The target is an OmpR family two-component response regulator from Streptomyces, or possibly one domain of it.

Target sequence: MLVVGDLALDEENRRARRGGVWIRLTATEFELLRFLMRNPGRVLSKAQILDRVWNYDVSRRVNLVEIYISYVRRKIDTGGEPLIHTRRGAGYVFKPGESVIPAFRSPKADEGPDTD

Starting nanobody, numbered sequentially along the chain: QVQLQESGGGTVQPGGSLKLSCSAAPEPGYSVSEMGWFRQAPGQEREFVAGILLGIDRTYYADSVKGRFTISRDNAMNAVYLQMNSVKAEDTAVYYCAAAAWFYRGGSLRRRIYWGQGTQVTVSS

In silico complex, binder last:
Amino acid sequence: MLVVGDLALDEENRRARRGGVWIRLTATEFELLRFLMRNPGRVLSKAQILDRVWNYDVSRRVNLVEIYISYVRRKIDTGGEPLIHTRRGAGYVFKPGESVIPAFRSPKADEGPDTD
Amino acid sequence: QVQLQESGGGTVQPGGSLKLSCSAAPEPGYSVSEMGWFRQAPGQEREFVAGILLGIDRTYYADSVKGRFTISRDNAMNAVYLQMNSVKAEDTAVYYCAAAAWFYRGGSLRRRIYWGQGTQVTVSS
Repeated sequence: MLVVGDLALDEENRRARRGGVWIRLTATEFELLRFLMRNPGRVLSKAQILDRVWNYDVSRRVNLVEIYISYVRRKIDTGGEPLIHTRRGAGYVFKPGESVIPAFRSPKADEGPDTD
Repeated sequence: QVQLQESGGGTVQPGGSLKLSCSAAPEPGYSVSEMGWFRQAPGQEREFVAGILLGIDRTYYADSVKGRFTISRDNAMNAVYLQMNSVKAEDTAVYYCAAAAWFYRGGSLRRRIYWGQGTQVTVSS
């Protein structure tokens, strides 16, 4: 199970929940969300998403990615902060509400016991 | 873990040029989102030099190096370069590569910054 805040993705049973409430996803919506959640913090282009989720050889329109991103956002954003962010001209990124952070610009104290 | 290896350090004359390289070797399950360079001169704190947001290749620079240094990456997205031009004595420092990576631990998403061991750059006549 992948967990980001109060969003959880059950990859084995192909379902999601947010804030303790199960969310019904179509197969395509699940694959889109899984792809985003497995590439956290990374900007994914519309072309990368289209290729991975819809297979490149299907006759799909460029705006299909935008439509399904909207569907997934509507379903997962009802209970908390947005987790899917648009980067205009570049694509989409899945992450908690952190941006390019001050810690990258300064020496970093130990982040605690989360080391391997 | 994300292992980082720097190379390309050395001695350069004032006004000269030097190119640093850094490769990242993330273990499976680690997503590198940002890479960059920091430096530390003797008696000073480590300071940010330049960074790049992977995916869209947006670049960021400390004011002290703008117009002189350029950060770039190769198509693999796990290697970055720092082109140092018009170097000055105050650029003398150990340069550290850094990478910010996201990963799942116990199912929960985490973020950590990984550091290389550093490469010495010395600007002297």

Every structure here is computed, and every binding outcome is a prediction drawn from those structures, not a measurement.

## Variant 1: Positions 34 and 111

Q: In the nanobody, Glu34 in CDR1 rests against target Phe104, while Arg111 in CDR3 has no steady partner. What happens with Glu34Met and Arg111His?

A: Predicted binding decreases, and the starting design remains the running best. The variant has no reliable pose, so neither replacement can be singled out.

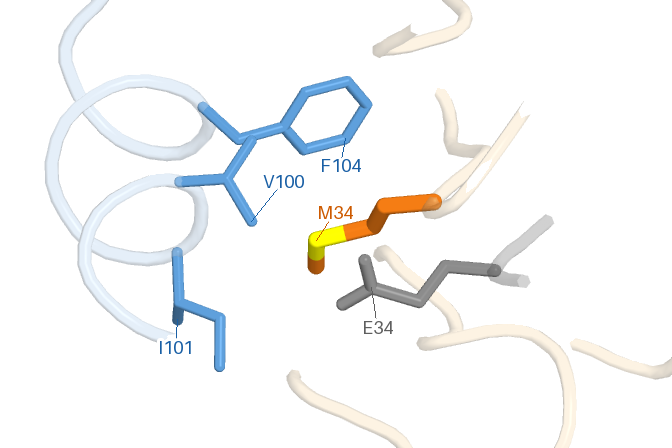
Glu34Met near target Val100, Ile101 and Phe104, with the old side chain gray, the new one orange and target residues blue. Throughout, dashed lines are the polar contacts of just the one model drawn; the text follows the consensus of the predictions, so the two can differ.

## Variant 2: A shorter acid

Q: Does Glu34Asp, which shortens that same side chain beside target Phe104, compromise recognition?

A: No, predicted recognition improves, giving a new running best. Asp34 keeps the contact and adds a hydrogen bond to the target's Ala103 backbone, a plausible source of the gain. Binder Ser31 and Tyr60 pick up target Asn39 and Pro102 respectively, although binder Arg58 now sits near a like charge, target Arg87.

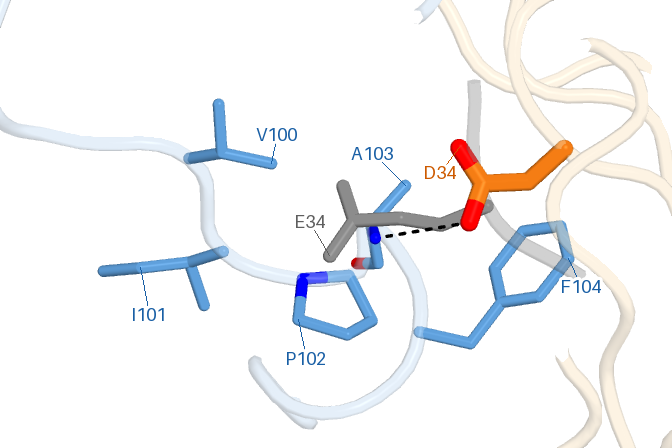
Glu34Asp beside target Pro102, Ala103 and Phe104.

## Variant 3: Two sites in CDR2

Q: Binder Gly55 grazes target Arg42 and Val43. Binder Tyr60 lies along target Pro102, Phe104 and Arg105, hydrogen bonding to the Phe104 backbone. What is the verdict on Gly55Ile with Tyr60Leu?

A: Detrimental, by prediction, with no dependable pose. Isoleucine may crowd the target, and leucine lacks tyrosine's ring and hydroxyl. Either could be responsible.

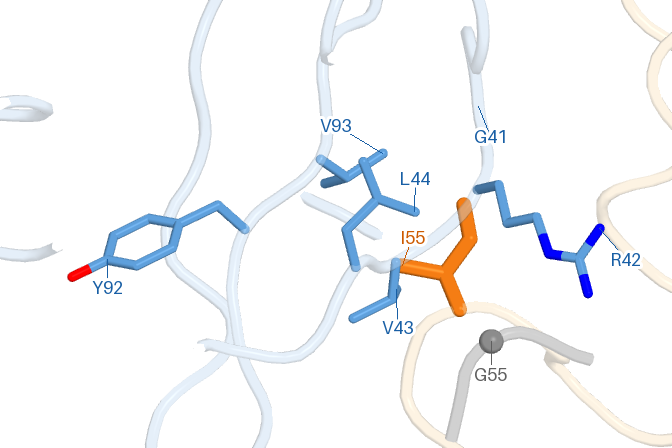
Gly55Ile, laid onto the earlier pose, near target Arg42, Val43 and Leu44.

## Variant 4: One methyl group

Q: Gly55Ala alone adds just a methyl beside target Arg42 and Val43. Is binding increased, decreased or unchanged?

A: Sharply decreased in the model, which finds no convincing pose. This CDR2 turn may have no spare room, or may need a backbone shape that only glycine adopts easily.

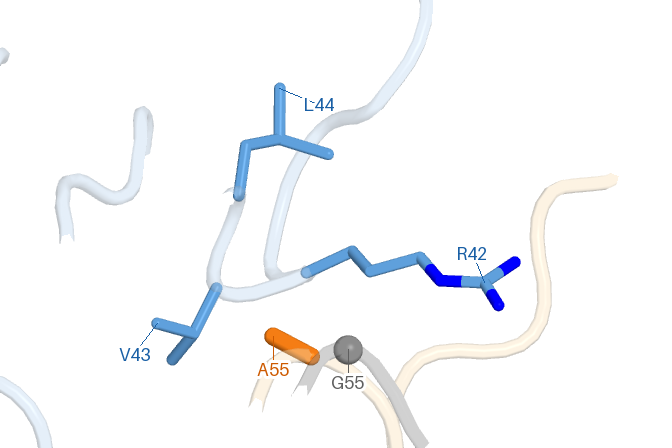
Gly55Ala, laid onto the earlier pose, beside target Arg42, Val43 and Leu44.

## Variant 5: The CDR3 tryptophan

Q: Binder Trp102 spans target Pro40, Gly41, Lys95 and Pro96. Does Trp102His favor binding or disfavor it?

A: It is predicted to disfavor it strongly, and the pose becomes uncertain. Prolines stack well against broad aromatic faces, and the smaller, more polar histidine probably cannot cover this patch.

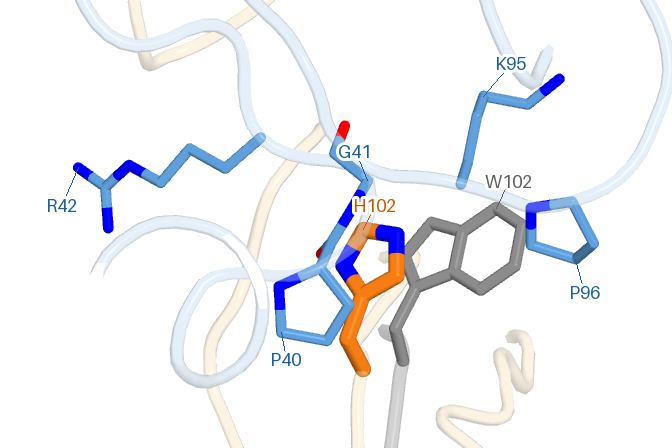
Trp102His, laid onto the earlier pose, among target Pro40, Gly41, Lys95 and Pro96.

## Variant 6: Positions 100 and 111

Q: In CDR3, Ala100 touches target Phe104, and Arg111 only brushes target Ala103, Ala109 and Glu111. Should Ala100Phe with Arg111Gln be avoided?

A: No, the pair boosts predicted binding, and both enter the running best. Phe100 reaches target Ala103, Phe104 and Ala109, while Gln111 hydrogen bonds to the target's Lys108 backbone. Binder Tyr30 also gains a hydrogen bond to target Asp114. More buried nonpolar surface could explain the gain, but so could the polar contacts.

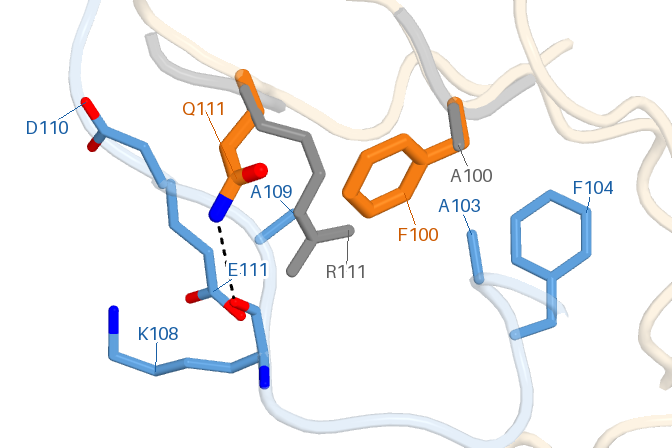
Ala100Phe and Arg111Gln near target Ala103, Phe104, Lys108 and Ala109.

## Variant 7: Two CDR3 rings

Q: Binder Phe100 covers target Ala103, Phe104 and Ala109. Binder Tyr104 nestles against target Leu2, Val4, Met37 and Pro40, with a hydrogen bond to the Met37 backbone. What happens with Phe100Pro and Tyr104Leu?

A: Predicted binding falls steeply, leaving no trustworthy pose. Two aromatic contacts go at once, and proline may also distort the loop.

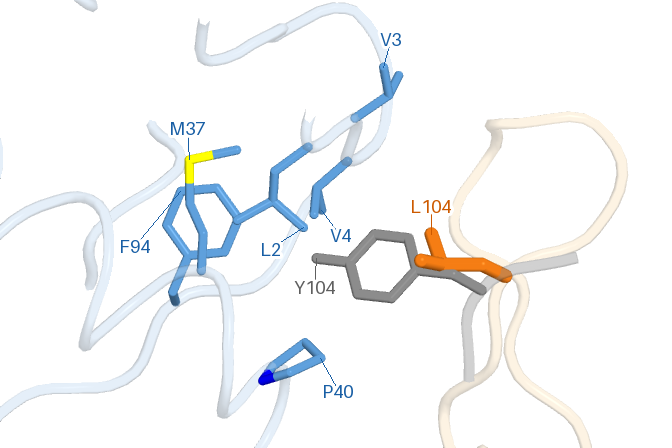
Tyr104Leu near target Leu2, Val4, Met37 and Pro40.

## Variant 8: The CDR1 serines

Q: Binder Ser31 touches target Pro40 and hydrogen bonds to its backbone, while binder Ser33 sits against target Gly41. Do Ser31Val and Ser33Thr together compromise recognition?

A: Yes, predicted recognition suffers badly, and no clear pose emerges. Both add branching close to the target's backbone, and valine loses a hydroxyl, so crowding or a lost bond may be responsible.

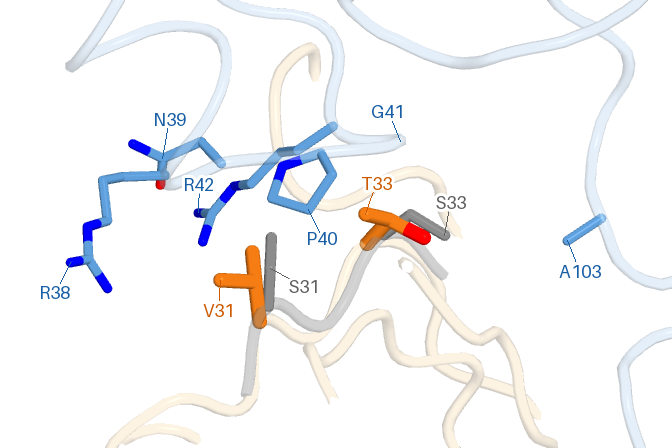
Ser31Val and Ser33Thr, laid onto the earlier pose, near target Pro40, Gly41 and Arg42.

## Variant 9: Two charged side chains

Q: Binder Asp34 contacts target Ala103 and Phe104 and bonds to the Ala103 backbone. Arg112 in CDR3 skims target Gly112, Pro113 and Asp114. What is the verdict on Asp34Glu with Arg112Lys?

A: Beneficial in the model, and both carry forward. The restored Glu34 keeps the hydrogen bond and touches target Pro102 and Ala103, while Lys112 settles against target Pro113 and Asp114. Binder Ser33 and Ile113 gain contacts, though binder Leu109 loses one. The preferred acid at position 34 may depend on its surroundings, but neither replacement is isolated here.

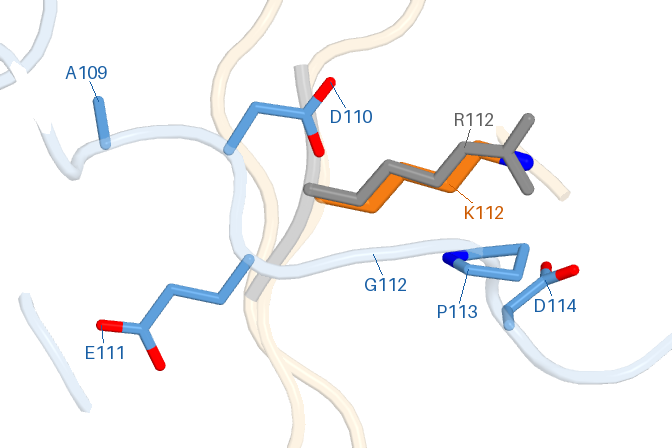
Arg112Lys near target Gly112, Pro113 and Asp114.

## Variant 10: Two tyrosines

Q: Binder Tyr60 lies along target Pro102, Phe104 and Arg105, and Tyr114 in CDR3 hydrogen bonds to target Asp114. With Tyr60Leu and Tyr114Val, is binding increased, decreased or unchanged?

A: Greatly decreased, by prediction. Leu60 retains only target Phe104, and Val114 has no steady partner. Binder Glu34 and Tyr61 also lose hydrogen bonds, suggesting that the smaller side chains loosen the hold on the target's tail.

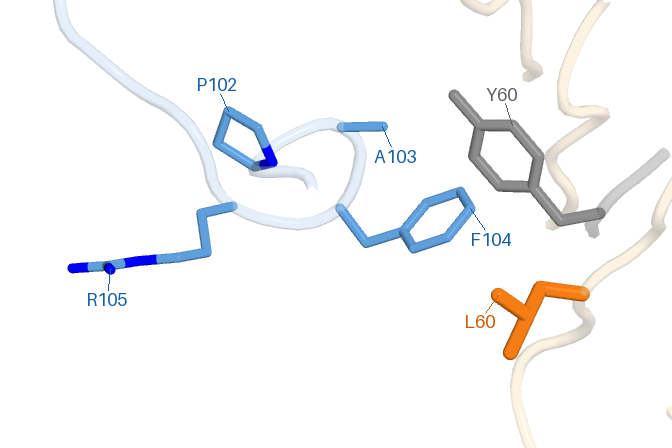
Tyr60Leu beside target Pro102, Phe104 and Arg105.

## Variant 11: Position 55 in a new setting

Q: Binder Gly55 now lightly contacts target Gln48 as well as Arg42 and Val43. Does Gly55Ala favor binding or disfavor it here?

A: The model strongly disfavors it, again without a reliable pose. The apparent need for glycine has survived the changes elsewhere.

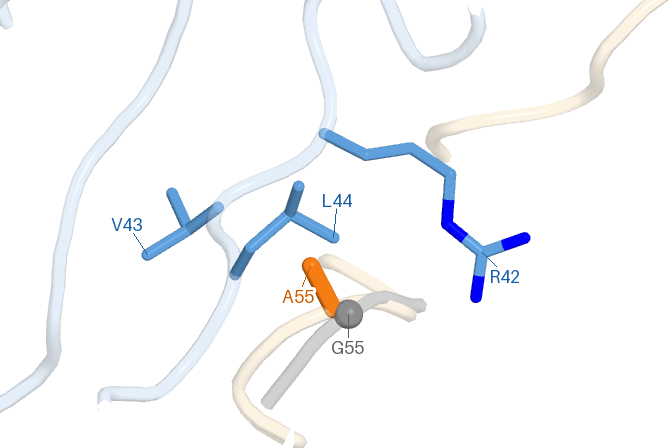
Gly55Ala, laid onto the running best's pose, near target Arg42, Val43 and Leu44.

## Variant 12: Two glycines

Q: Binder Gly55 still borders target Arg42, Val43 and Gln48, and Gly107 in CDR3 forms a backbone-to-backbone hydrogen bond with target Val3. Should Gly55Ala with Gly107Leu be avoided?

A: Yes, predicted binding drops heavily and the pose is unresolved. Gly55Ala does that alone, so we learn little about Leu107.

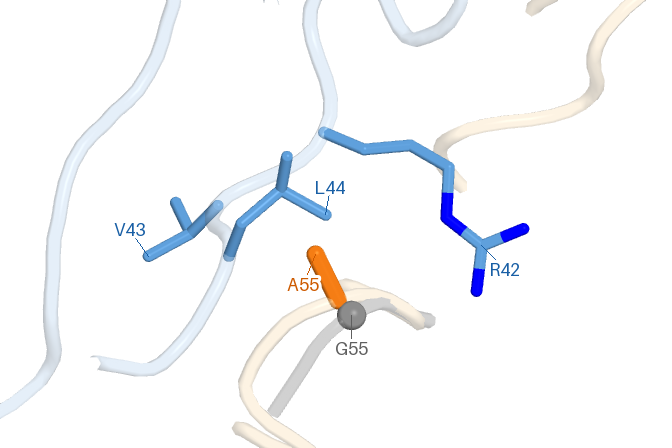
Gly55Ala from this pair, laid onto the earlier pose, near target Arg42, Val43 and Leu44.

## Variant 13: A charge at position 104

Q: Binder Tyr104 contacts target Leu2, Val4 and Met37 and bonds to the Met37 backbone. What happens with Tyr104Arg?

A: Predicted binding decreases sharply, with no credible pose. This greasy patch probably wants a ring that can also donate a hydrogen bond, which neither arginine nor the earlier leucine supplies.

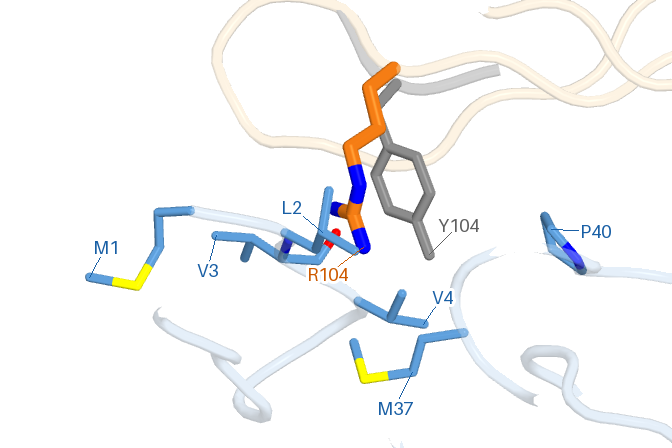
Tyr104Arg, laid onto the earlier pose, near target Leu2, Val4 and Met37.

## Variant 14: A ring at position 33

Q: Binder Ser33 sits against target Gly41 and Arg42. Does Ser33Tyr compromise recognition?

A: Yes, severely in the prediction, and the pose is lost. The target's loop likely passes too close to admit a larger side chain.

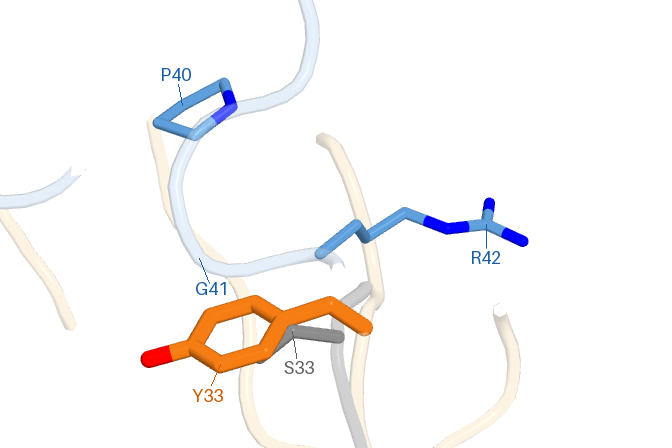
Ser33Tyr, laid onto the earlier pose, beside target Pro40, Gly41 and Arg42.

## Variant 15: A charge at position 107

Q: Binder Gly107 pairs its backbone with that of target Val3. What is the verdict on Gly107Arg?

A: Beneficial, by prediction, and it joins the running best. Arg107 leans on target Val3 and hydrogen bonds to the target's Gly5 backbone through both main chain and side chain. Binder Val32, Glu34 and Leu53 gain contacts, while binder Ile56, Phe103 and Leu109 lose some. Arginine's long arm seems to provide a fresh hold on the edge of the target's strand.

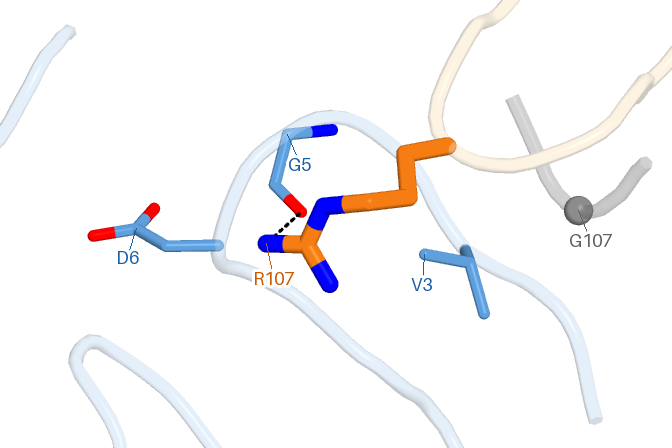
Gly107Arg near target Val3, Gly5 and Asp6, with the old binder laid onto the new pose.

## Variant 16: Beside the target's C-terminus

Q: In CDR3, Phe103 and Arg105 both touch target Asp116. With Phe103Leu and Arg105Phe, is binding increased, decreased or unchanged?

A: Predicted binding is much decreased. Neither new residue holds a steady contact, and binder Leu53, Trp102 and Gln111 lose contacts too. Removing a positive charge beside the acidic tail may matter, though the replacements are not separated.

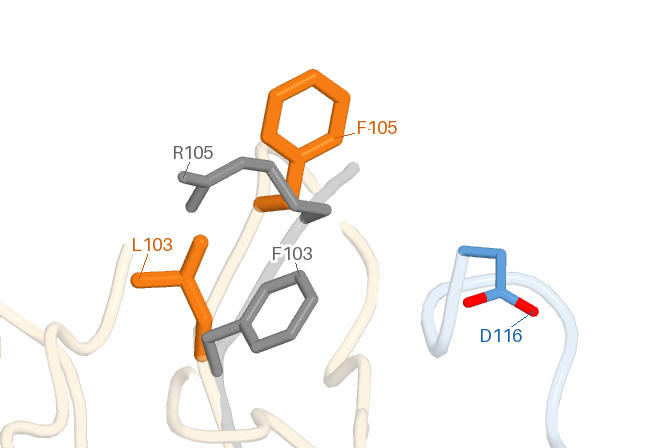
Phe103Leu and Arg105Phe near target Asp116.

## Variant 17: Lysine or arginine

Q: Binder Lys112 now only skims target Asp110, Gly112, Pro113 and Asp114. Does Lys112Arg favor binding or disfavor it?

A: Neither, the model suggests, so lysine stays. Arg112 has no steady partner, and binder Phe48 loses touch with target Arg105. This loosely engaged position appears to accept either basic residue.

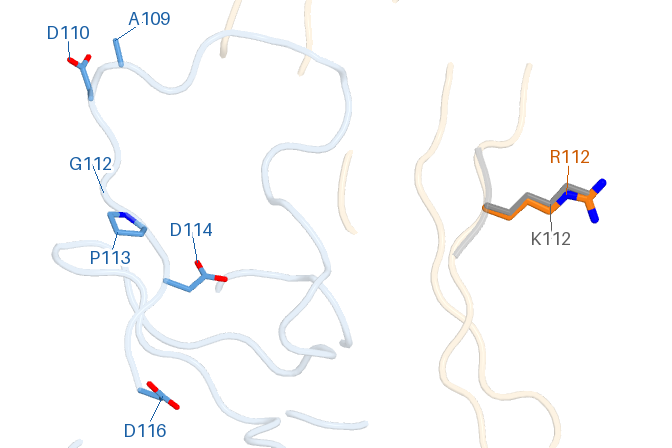
Lys112Arg near target Asp110, Pro113 and Asp114.

## Variant 18: A charge at position 31

Q: Binder Ser31 touches target Pro40 and bonds to its backbone. Should Ser31Arg be avoided?

A: Yes, predicted binding drops steeply, with no settled pose. As the valine-containing variant hinted, this spot probably needs a small hydrogen bond donor.

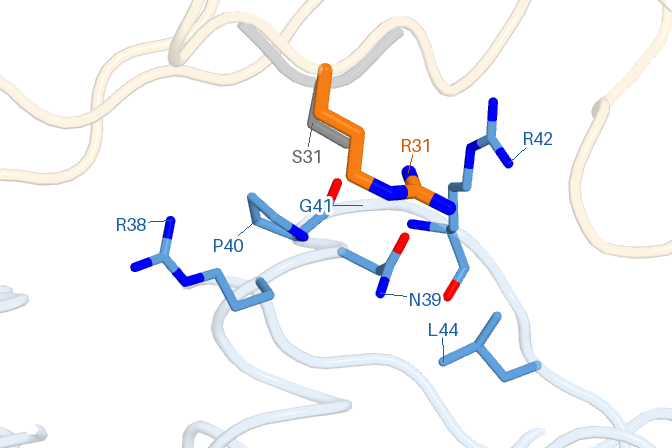
Ser31Arg, laid onto the earlier pose, near target Arg38, Asn39 and Pro40.

## What the predictions favor

The overall best is variant 15, which carries Ala100Phe, Gly107Arg, Arg111Gln and Arg112Lys, with position 34 back at glutamate. Its modeled interface is confident, and it is predicted to bind far better than the starting design.

Final nanobody: QVQLQESGGGTVQPGGSLKLSCSAAPEPGYSVSEMGWFRQAPGQEREFVAGILLGIDRTYYADSVKGRFTISRDNAMNAVYLQMNSVKAEDTAVYYCAAFAWFYRGRSLRQKIYWGQGTQVTVSS

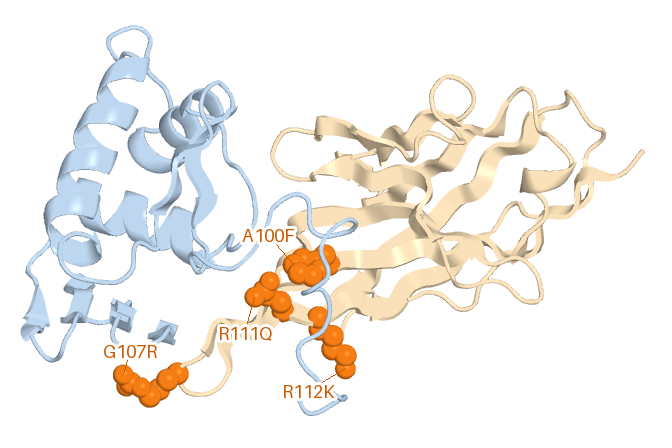
The final complex, with the target pale blue, the binder pale orange and side chains that differ from the start as orange spheres.

Around the target's Pro40 to Val43 loop, the predictions favor small binder residues: Ser31, Ser33 and especially Gly55, where even a methyl is costly. They favor broad rings on the neighboring nonpolar surfaces, with binder Trp102 over target Pro40 and Pro96, and binder Tyr104 against target Leu2, Val4 and Met37. Binder Arg107 suits the strand edge at target Val3 and Gly5.

The target's tail is modeled with its Phe104 surrounded by binder Phe38, Phe48, Tyr60, Phe100 and Ile113, while an acid at binder position 34 bonds to the target's Ala103 backbone. Binder Phe103 and Arg105 meet target Asp116, and position 112 takes lysine or arginine. The evidence for Tyr60, Phe100, Phe103 and Arg105 comes only from paired replacements.

The changes to avoid, by these predictions, are added bulk at binder positions 31, 33 and 55, smaller side chains in place of the contacting aromatics, and a charge in place of binder Tyr104.